# Substitutions in a minibinder against a PepSY domain-containing protein

The binder covers an exposed strand edge, and the loop beside it, on a PepSY domain-containing protein from Bacillaceae. Every structure here is predicted, and every outcome is a computed judgement of the interface rather than a measurement.

Target: MKNKLPFLFLAMLMLVNVNVNAQTSERYTDNSKKHLVNANKFYNNKKTGDYSEYKTATLNIREKILYKDLKSTVNKNAGKYSEVNIYNNKNPNIDPKRQIYLFCSFKETKEKMIYKFIIIDAETQEPISEGNGESWYHH

Starting binder, 65 residues: MKKKKKKKAYIKENGTEYFFAIYNGDELLVKIKSKKGIEYIYAKKDEIEKVKEYLSNIFLSFIVD

Folding the sequences together gives this model.
């Protein structure tokens, strides 16, 4: 890759593009006062799509939270995996007080940690975000 | 005592797919696949944190460490 300066300019152009998209889509309003199913029951009813915890997971997170608390919830519950930055309240279509489920599963070996996650809107039960990753440890 | 760091991540949010790779803690490659096509971002050293902050502020509910 040889285009460092164009990448910075491209990132600036993406900023403008995102602003346009954010203005046209507002879907997830404050529902902080609604009584919605807890995360354990939701998971056990198999409503997480293709997401399922690793069979040999070293740590699992199942939480119903407000969107604004995503980062702090990961930091509080991830234990030694807190460097996995699954966080924030940056999606402009999601109110900070929107109830979401956070499901995250971690599996560790001596050489690496792998993880997967899904974030689900607690009211519509639709996935908002999902992903996976890996980190090779220093030994 | 320590091996070189290598980190990879995949994130899908709102129809957009993000692929991250961080090599040796000093190179970041991002591939962004959306309705508008495929974009690449490459950053080294002190530029990495600026790119991560930019992406977290605009596209993602979370960031890779």
């Amino acid at each position: 890759m040889k285009n460092k300066l164009p990448f910075l300019f491209l990132a600036m152009l993406m900023l403008v593009n995102v602003n346009v998209n954010a203005q046209t889509s507002e879907r997830y309003t404050d529902n902080s006062k609604k009584h919605l199913v807890n995360a354990n029951k939701f998971y056990n009813n198999k409503k997480t799509g293709d997401y399922s915890e690793y069979k040999t997971a070293t740590l699992n997170i199942r939480e119903k939270i407000l969107y604004k608390d995503l980062k702090s919830t990961v930091n509080k519950n991830a234990g030694k995996y807190s460097e996995v930055n699954i966080y924030n309240n940056k999606n402009p279509n999601i109110d900070p007080k929107r109830q979401i489920y956070l499901f995250c599963s971690f599996k560790e070996t001596k050489e690496k940690m792998i993880y997967k996650f899904i974030i689900i809107d607690a009211e519509t039960q639709e996935p908002i975000s999902e992903g996976n990753g890996e980190s090779w440890y220093h030994h | 005592m320590k091996k070189k760091k290598k980190k990879k991540a995949y994130i899908k949010e709102n129809g957009t797919e993000y692929f991250f790779a961080i090599y040796n803690g000093d190179e970041l490659l991002v591939k962004i696949k959306s309705k508008k096509g495929i974009e690449y971002i490459y950053a080294k050293k002190d530029e990495i944190e600026k790119v991560k902050e930019y992406l977290s502020n605009i596209f993602l509910s979370f960031i890779v460490d």

Initially, the binder's first strand pairs backbone to backbone with target Glu130, Asn132, Glu134 and Trp136. Its tail lies against target Ile86 and Tyr87, and its helix touches the target's hydrophobic N-terminal stretch. All substitutions are in the binder.

## Isoleucine 32 to valine, lysine 44 to tyrosine, asparagine 57 to tryptophan, aspartate 65 to histidine

Together, these changes decrease the binder's predicted affinity. Position 32 leaves target Met14, and helix position 57 loses its hydrogen bond to target Lys90. His65 removes a negative charge near target Glu83, but no new residue makes a lasting contact.

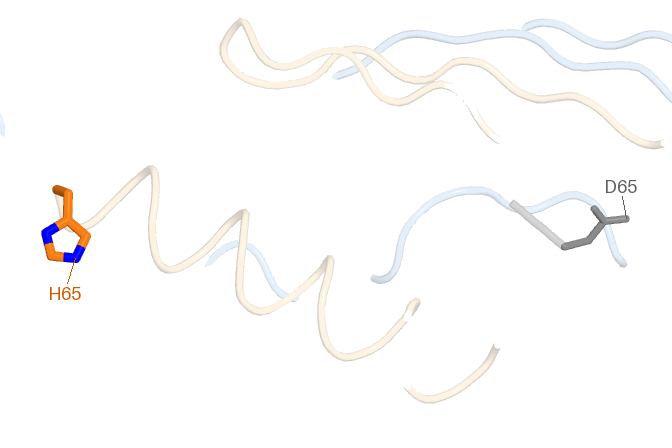
Aspartate 65 to histidine, with the old binder overlaid on the new pose: old side chain gray, new orange, and target residues, blue elsewhere, too distant to draw. These views use one predicted model apiece and draw its polar contacts as dashes; the text goes by what most predictions agree on, which may be fewer bonds.

## Lysine 8 to proline, leucine 55 to proline

With these substitutions, expected affinity drops sharply, and the binder cannot be placed reliably. Lys8 pairs with the backbone of target Glu134. Proline lacks an amide hydrogen, so it may disrupt both that pairing and the binder's helix at 55.

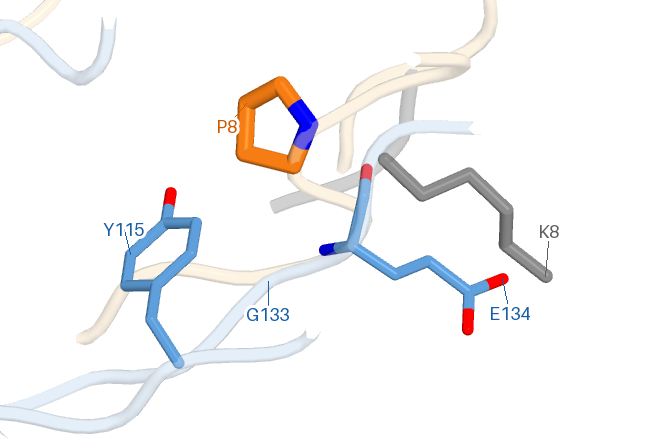
Lysine 8 to proline, overlaid on the earlier pose near target Tyr115, Gly133 and Glu134.

## Lysine 7 to arginine, lysine 36 to aspartate, phenylalanine 59 to glycine, phenylalanine 62 to leucine

This candidate is predicted to bind far more weakly than the start. It removes the rings of Phe59, on target Val18, and Phe62, on target Ile86, Tyr87 and Phe117. Without a trustworthy pose, the cause stays open.

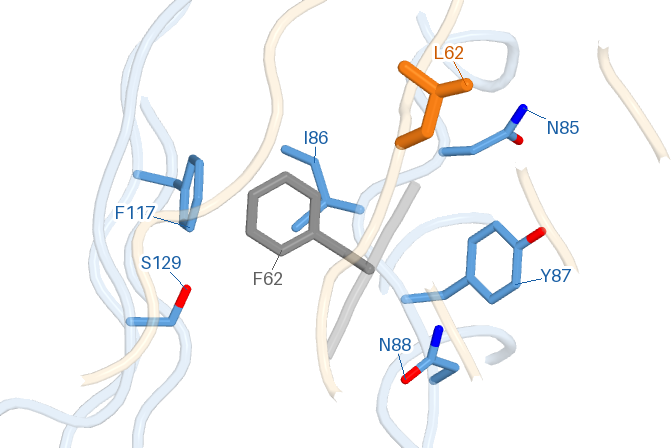
Phenylalanine 62 to leucine, overlaid on the earlier pose near target Ile86, Tyr87 and Phe117.

## Glutamate 13 to serine, phenylalanine 62 to isoleucine

The modelled interface is much worse than the starting one. Strand position 13 switches its hydrogen bond from target Asn91 to Asn88. Ile62 keeps neither the ring's packing nor its backbone bond to target Tyr87, suggesting a loosened tail.

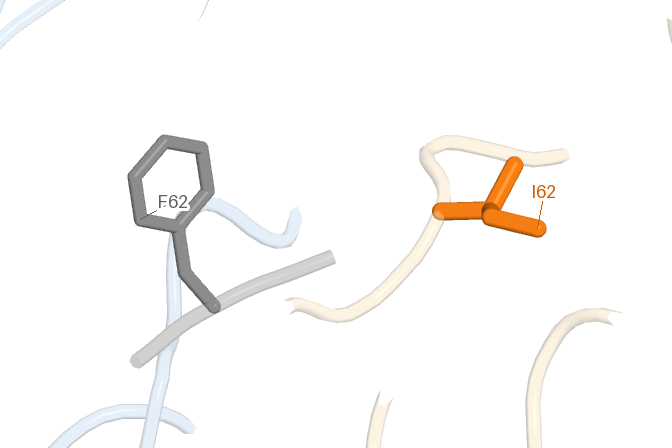
Phenylalanine 62 to isoleucine, with the old binder overlaid on the new pose and no target residue in range.

## Lysine 5 to asparagine, glutamate 13 to asparagine, asparagine 57 to aspartate, phenylalanine 62 to tyrosine

By the model's reckoning, this is a far weaker binder than the start. Position 5 now only grazes target His138, while 13 and 57 lose hydrogen bonds to target Asn91 and Lys90. Tyr62 moves onto target Val84 and Tyr115. New backbone bonds apparently fail to compensate.

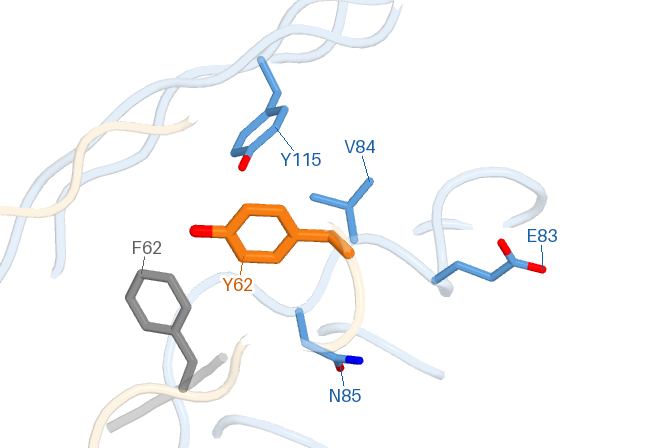
Phenylalanine 62 to tyrosine near target Val84 and Tyr115, with the old binder overlaid on the new pose.

## Lysine 6 to alanine, glutamate 13 to tyrosine, glutamate 39 to alanine, tyrosine 54 to methionine

These changes greatly decrease predicted affinity. Positions 6 and 13 keep their contacts, but helix position 54 trades packing and hydrogen bonds with target Ala11, Met14 and Leu15 for contact with target Leu10. Losing tyrosine's hydroxyl may contribute.

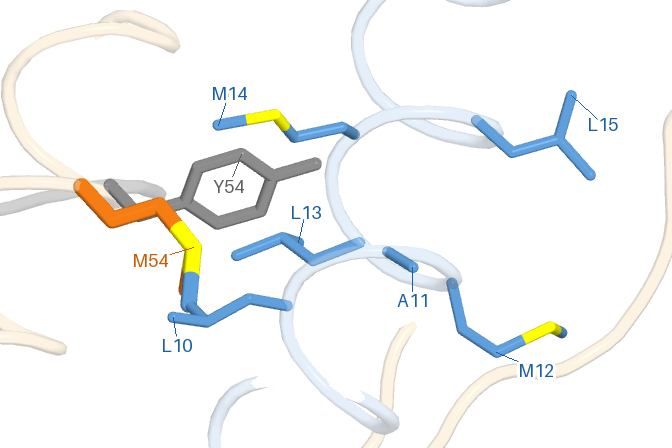
Tyrosine 54 to methionine, beside target Leu10 through Leu15.

## Lysine 7 to arginine, isoleucine 41 to leucine

Under this pair, computed affinity holds steady. Arg7, still long and positive, rests on target Ser135 as lysine does. Strand residue Leu41 gains contact with target Leu10 and Met14, without net benefit, so the start remains the best design so far.

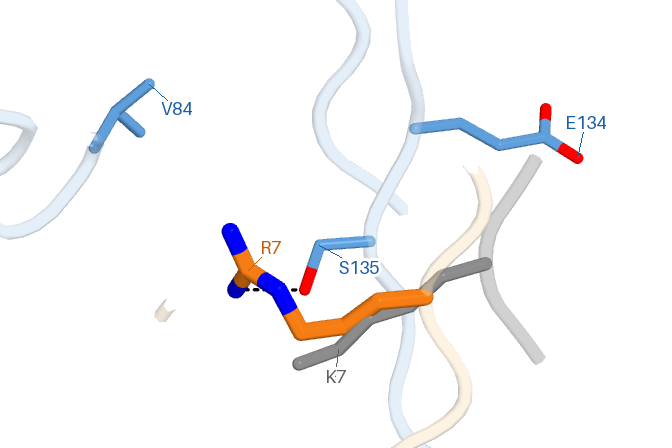
Lysine 7 to arginine, near target Val84, Glu134 and Ser135.

## Lysine 3 to methionine, lysine 12 to asparagine, lysine 44 to proline, isoleucine 63 to methionine

Predicted binding is far weaker than for the start, and no dependable pose emerges. Beforehand, Lys12 pairs with target Glu130 and Ile63 touches target Tyr87. Position 44 has no stable target contact, but proline could distort the binder's fourth strand.

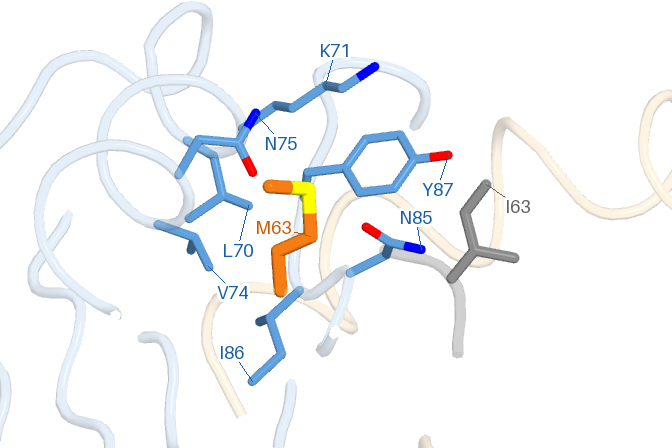
Isoleucine 63 to methionine, overlaid on the earlier pose near target Lys71 and Tyr87.

## Tyrosine 10 to arginine, isoleucine 32 to arginine, isoleucine 41 to leucine, phenylalanine 62 to leucine

The computed interface falls far below the starting one, and its geometry is uncertain. Tyr10 pairs with target Asn132 and Ile32 lies on target Met14. Charged arginines may suit these sites poorly, though neither is tested alone.

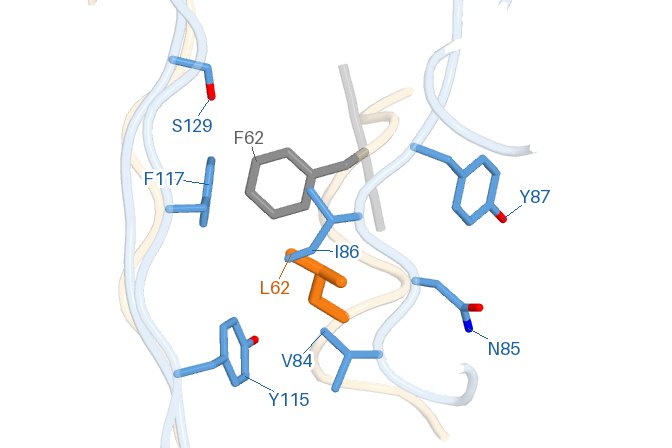
Phenylalanine 62 to leucine, overlaid on the earlier pose near target Tyr87, Tyr115 and Phe117.

## Lysine 4 to tyrosine, lysine 8 to leucine, phenylalanine 62 to leucine, isoleucine 63 to asparagine

The model rates this candidate a stronger binder, making it the best design so far. Where Lys4 only brushes target His138, Tyr4 lays its broad ring against target Ser135 and Tyr137. Leu8 keeps the backbone bond to target Glu134 and adds packing there.

In the tail, Leu62 and Asn63 leave target Tyr87: the leucine rests on target Asn85, and the polar Asn63 hydrogen-bonds with target Glu83 and Asn85. The shifted pose also gives binder Lys2, Lys3 and Lys7 new hydrogen bonds. These gains plausibly outweigh the lost phenylalanine, and all four substitutions carry forward.

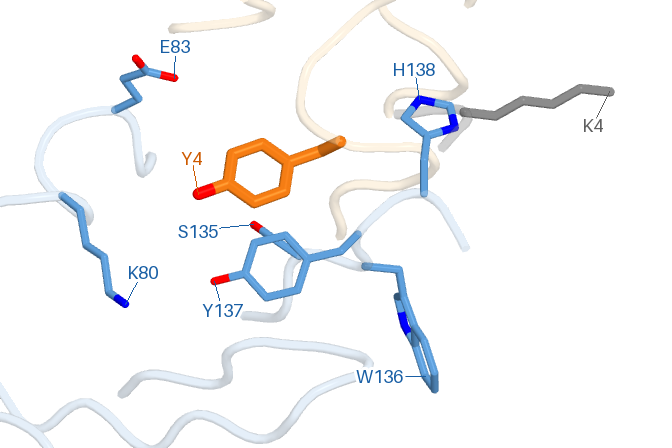
Lysine 4 to tyrosine near target Ser135 and Tyr137, with the old binder overlaid on the new pose.

## Lysine 7 to glutamine, asparagine 14 to glutamate, asparagine 24 to histidine, lysine 50 to alanine

These changes lower predicted affinity relative to the best design so far. Gln7 loses lysine's hydrogen bond to the backbone of target Glu83, and binder Lys2 and Lys3 lose their bonds too. A salt bridge from Glu14 to target Arg27 seems insufficient compensation.

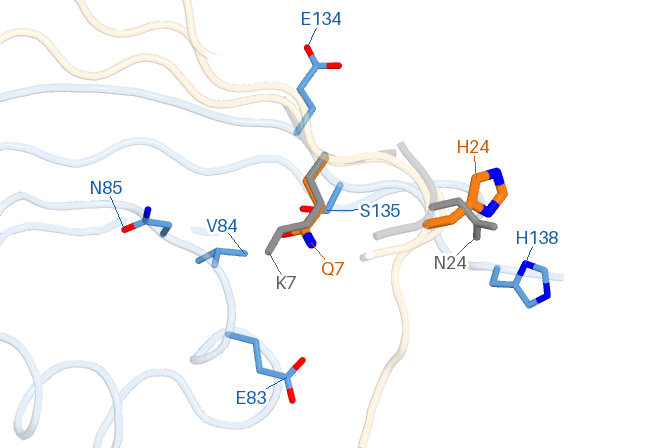
Lysine 7 to glutamine and asparagine 24 to histidine, with target Glu83, Ser135 and His138.

## Lysine 2 to leucine, aspartate 65 to alanine

With these terminal substitutions, expected affinity stays about level. Position 2 loses its backbone bond to target His138, while Ala65 removes a like charge near target Glu83, which now forms a salt bridge with binder Lys3. The effects may cancel.

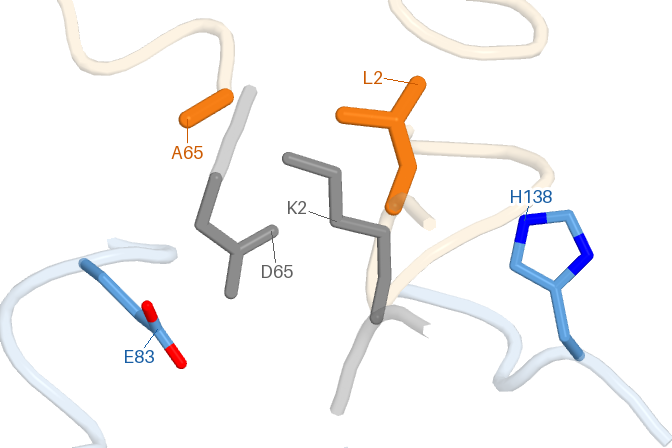
Lysine 2 to leucine and aspartate 65 to alanine, with target Glu83 and His138.

## Tyrosine 10 to phenylalanine, serine 56 to glutamine

This candidate is predicted to bind about as strongly as the best design so far. Phe10 keeps the backbone pairing with target Asn132, suggesting the hydroxyl is dispensable. Helix position 56 loses its hydrogen bond to target Lys90 at no evident cost.

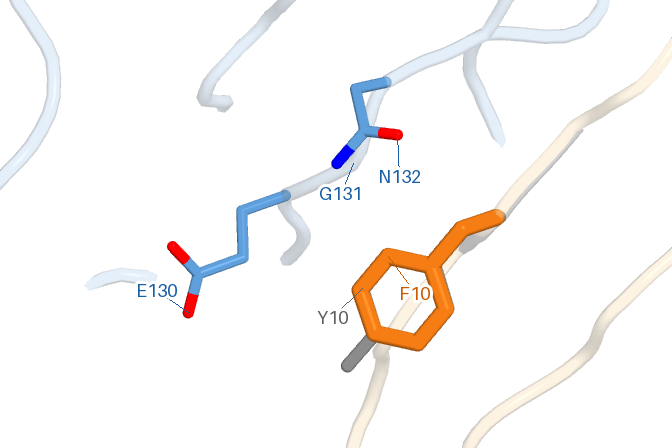
Tyrosine 10 to phenylalanine, beside target Glu130, Gly131 and Asn132.

## Isoleucine 11 to leucine, leucine 62 to lysine

The modelled interface roughly equals that of the best design so far. Leu11, similarly sized and hydrophobic, stays on target Phe117 and reaches Tyr87. Lys62 gives up contact with target Asn85, which appears to matter little in this pose.

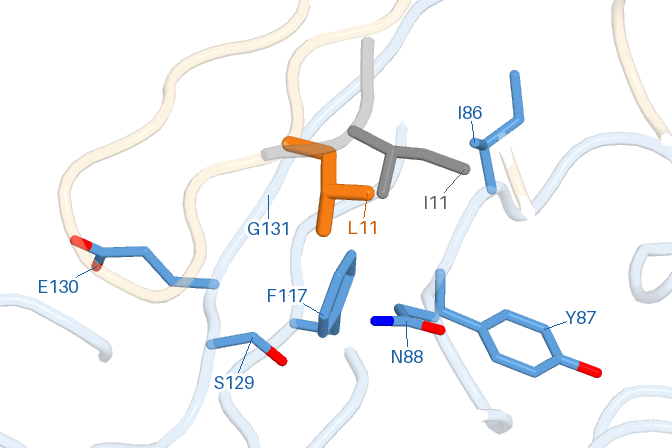
Isoleucine 11 to leucine, near target Ile86, Tyr87 and Phe117.

## Tyrosine 4 to phenylalanine, leucine 8 to histidine

By the model's estimate, this candidate about matches the best design so far, which stays unchanged. Phe4 still covers target Ser135 and Tyr137, so a ring probably suffices. His8 keeps the backbone bond to target Glu134 while leaning on target Trp136.

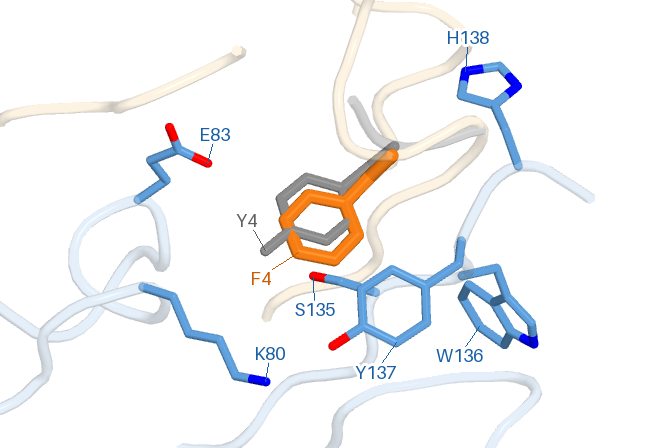
Tyrosine 4 to phenylalanine, beside target Ser135, Trp136 and Tyr137.

## Glutamate 13 to alanine, serine 61 to glutamate

This pair increases predicted affinity, and both substitutions carry forward. Ser61 only skims the target, whereas the longer, negative Glu61 forms a salt bridge with target Lys71 and touches target Asn88. Ala13 gives up hydrogen bonds to target Asn88 and Asn91 and settles against target Tyr87. Charge pairing, a closer fit of the small alanine, or both could explain the gain.

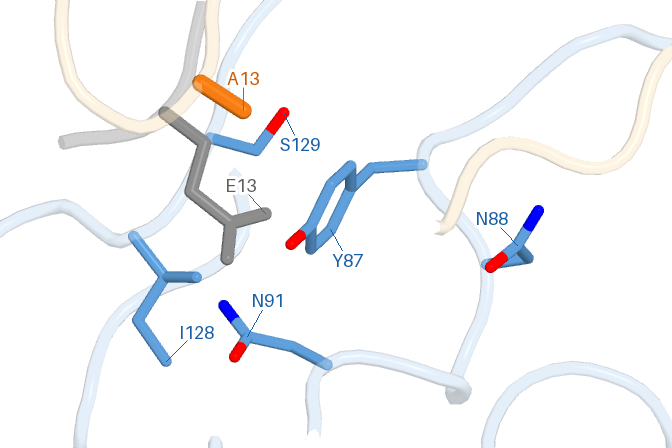
Glutamate 13 to alanine, near target Tyr87, Asn88 and Asn91.

## Lysine 5 to arginine, alanine 9 to tyrosine, lysine 12 to leucine, glutamate 61 to tyrosine

Under these substitutions, computed affinity falls steeply, leaving no credible pose. Tyr61 cannot keep the salt bridge to target Lys71. The other three alter the pairing strand, where a ring at 9 may crowd target Asn85 and Tyr115.

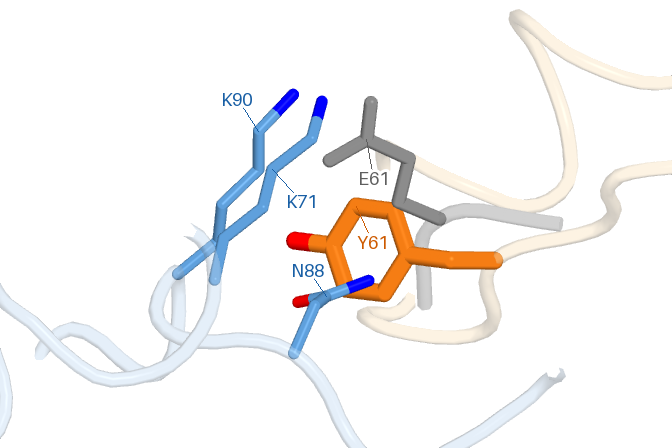
Glutamate 61 to tyrosine, overlaid on the earlier pose near target Lys71, Asn88 and Lys90.

## Alanine 9 to isoleucine, tyrosine 10 to glutamate, isoleucine 11 to tryptophan, lysine 12 to glutamate

This candidate is expected to bind far less strongly than the best design so far, and its placement is unresolved. Tryptophan may overfill the space Ile11 occupies against target Ile86, Tyr87 and Phe117, while the new glutamates may repel target Glu130.

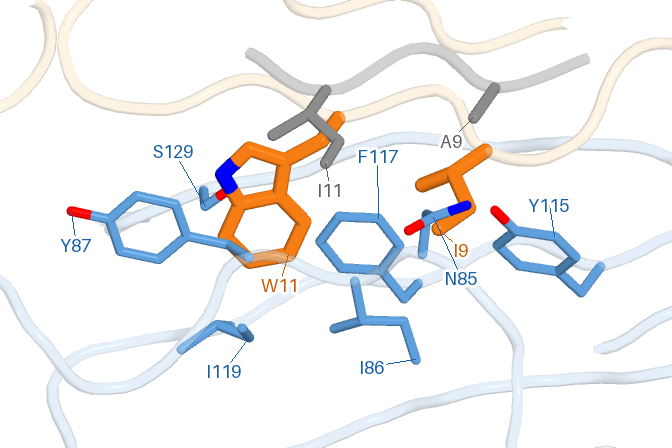
Isoleucine 11 to tryptophan and alanine 9 to isoleucine, overlaid on the earlier pose near target Ile86, Tyr87, Tyr115 and Phe117.

## What this target wants from a binder

The best design overall: MKKYKKKLAYIKANGTEYFFAIYNGDELLVKIKSKKGIEYIYAKKDEIEKVKEYLSNIFLELNVD

It carries Tyr4, Leu8, Ala13, Glu61, Leu62 and Asn63, and its confidently predicted interface ranks far above the start.

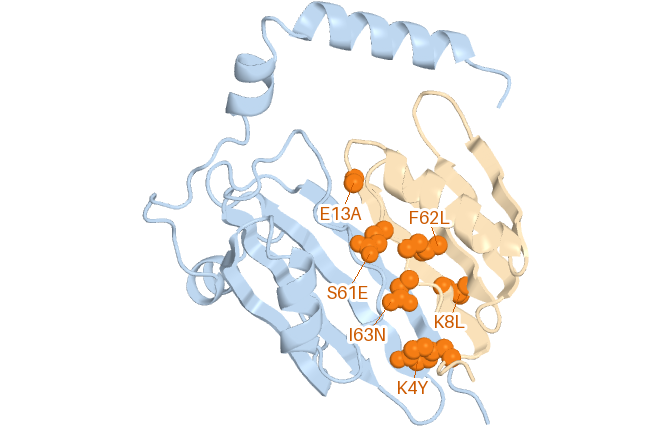
The final complex, with the target pale blue, the binder pale orange and substituted side chains as orange spheres.

The predictions favor a binder strand, positions 5 to 12, paired with the target's backbone from Glu130 to Trp136. Around it, they favor an aromatic ring at 4, a long positive side chain at 7, a medium hydrophobic one at 11 against target Phe117, and alanine at 13 together with glutamate at 61 facing target Lys71. Polar Asn63 accompanies the improved tail contacts, and in that arrangement position 62 can do without a ring.

They disfavor proline in strands or the helix, bulk at 9 and 11, and added negative charge near target Glu130. Because substitutions always arrive in groups, each single-position preference remains an inference.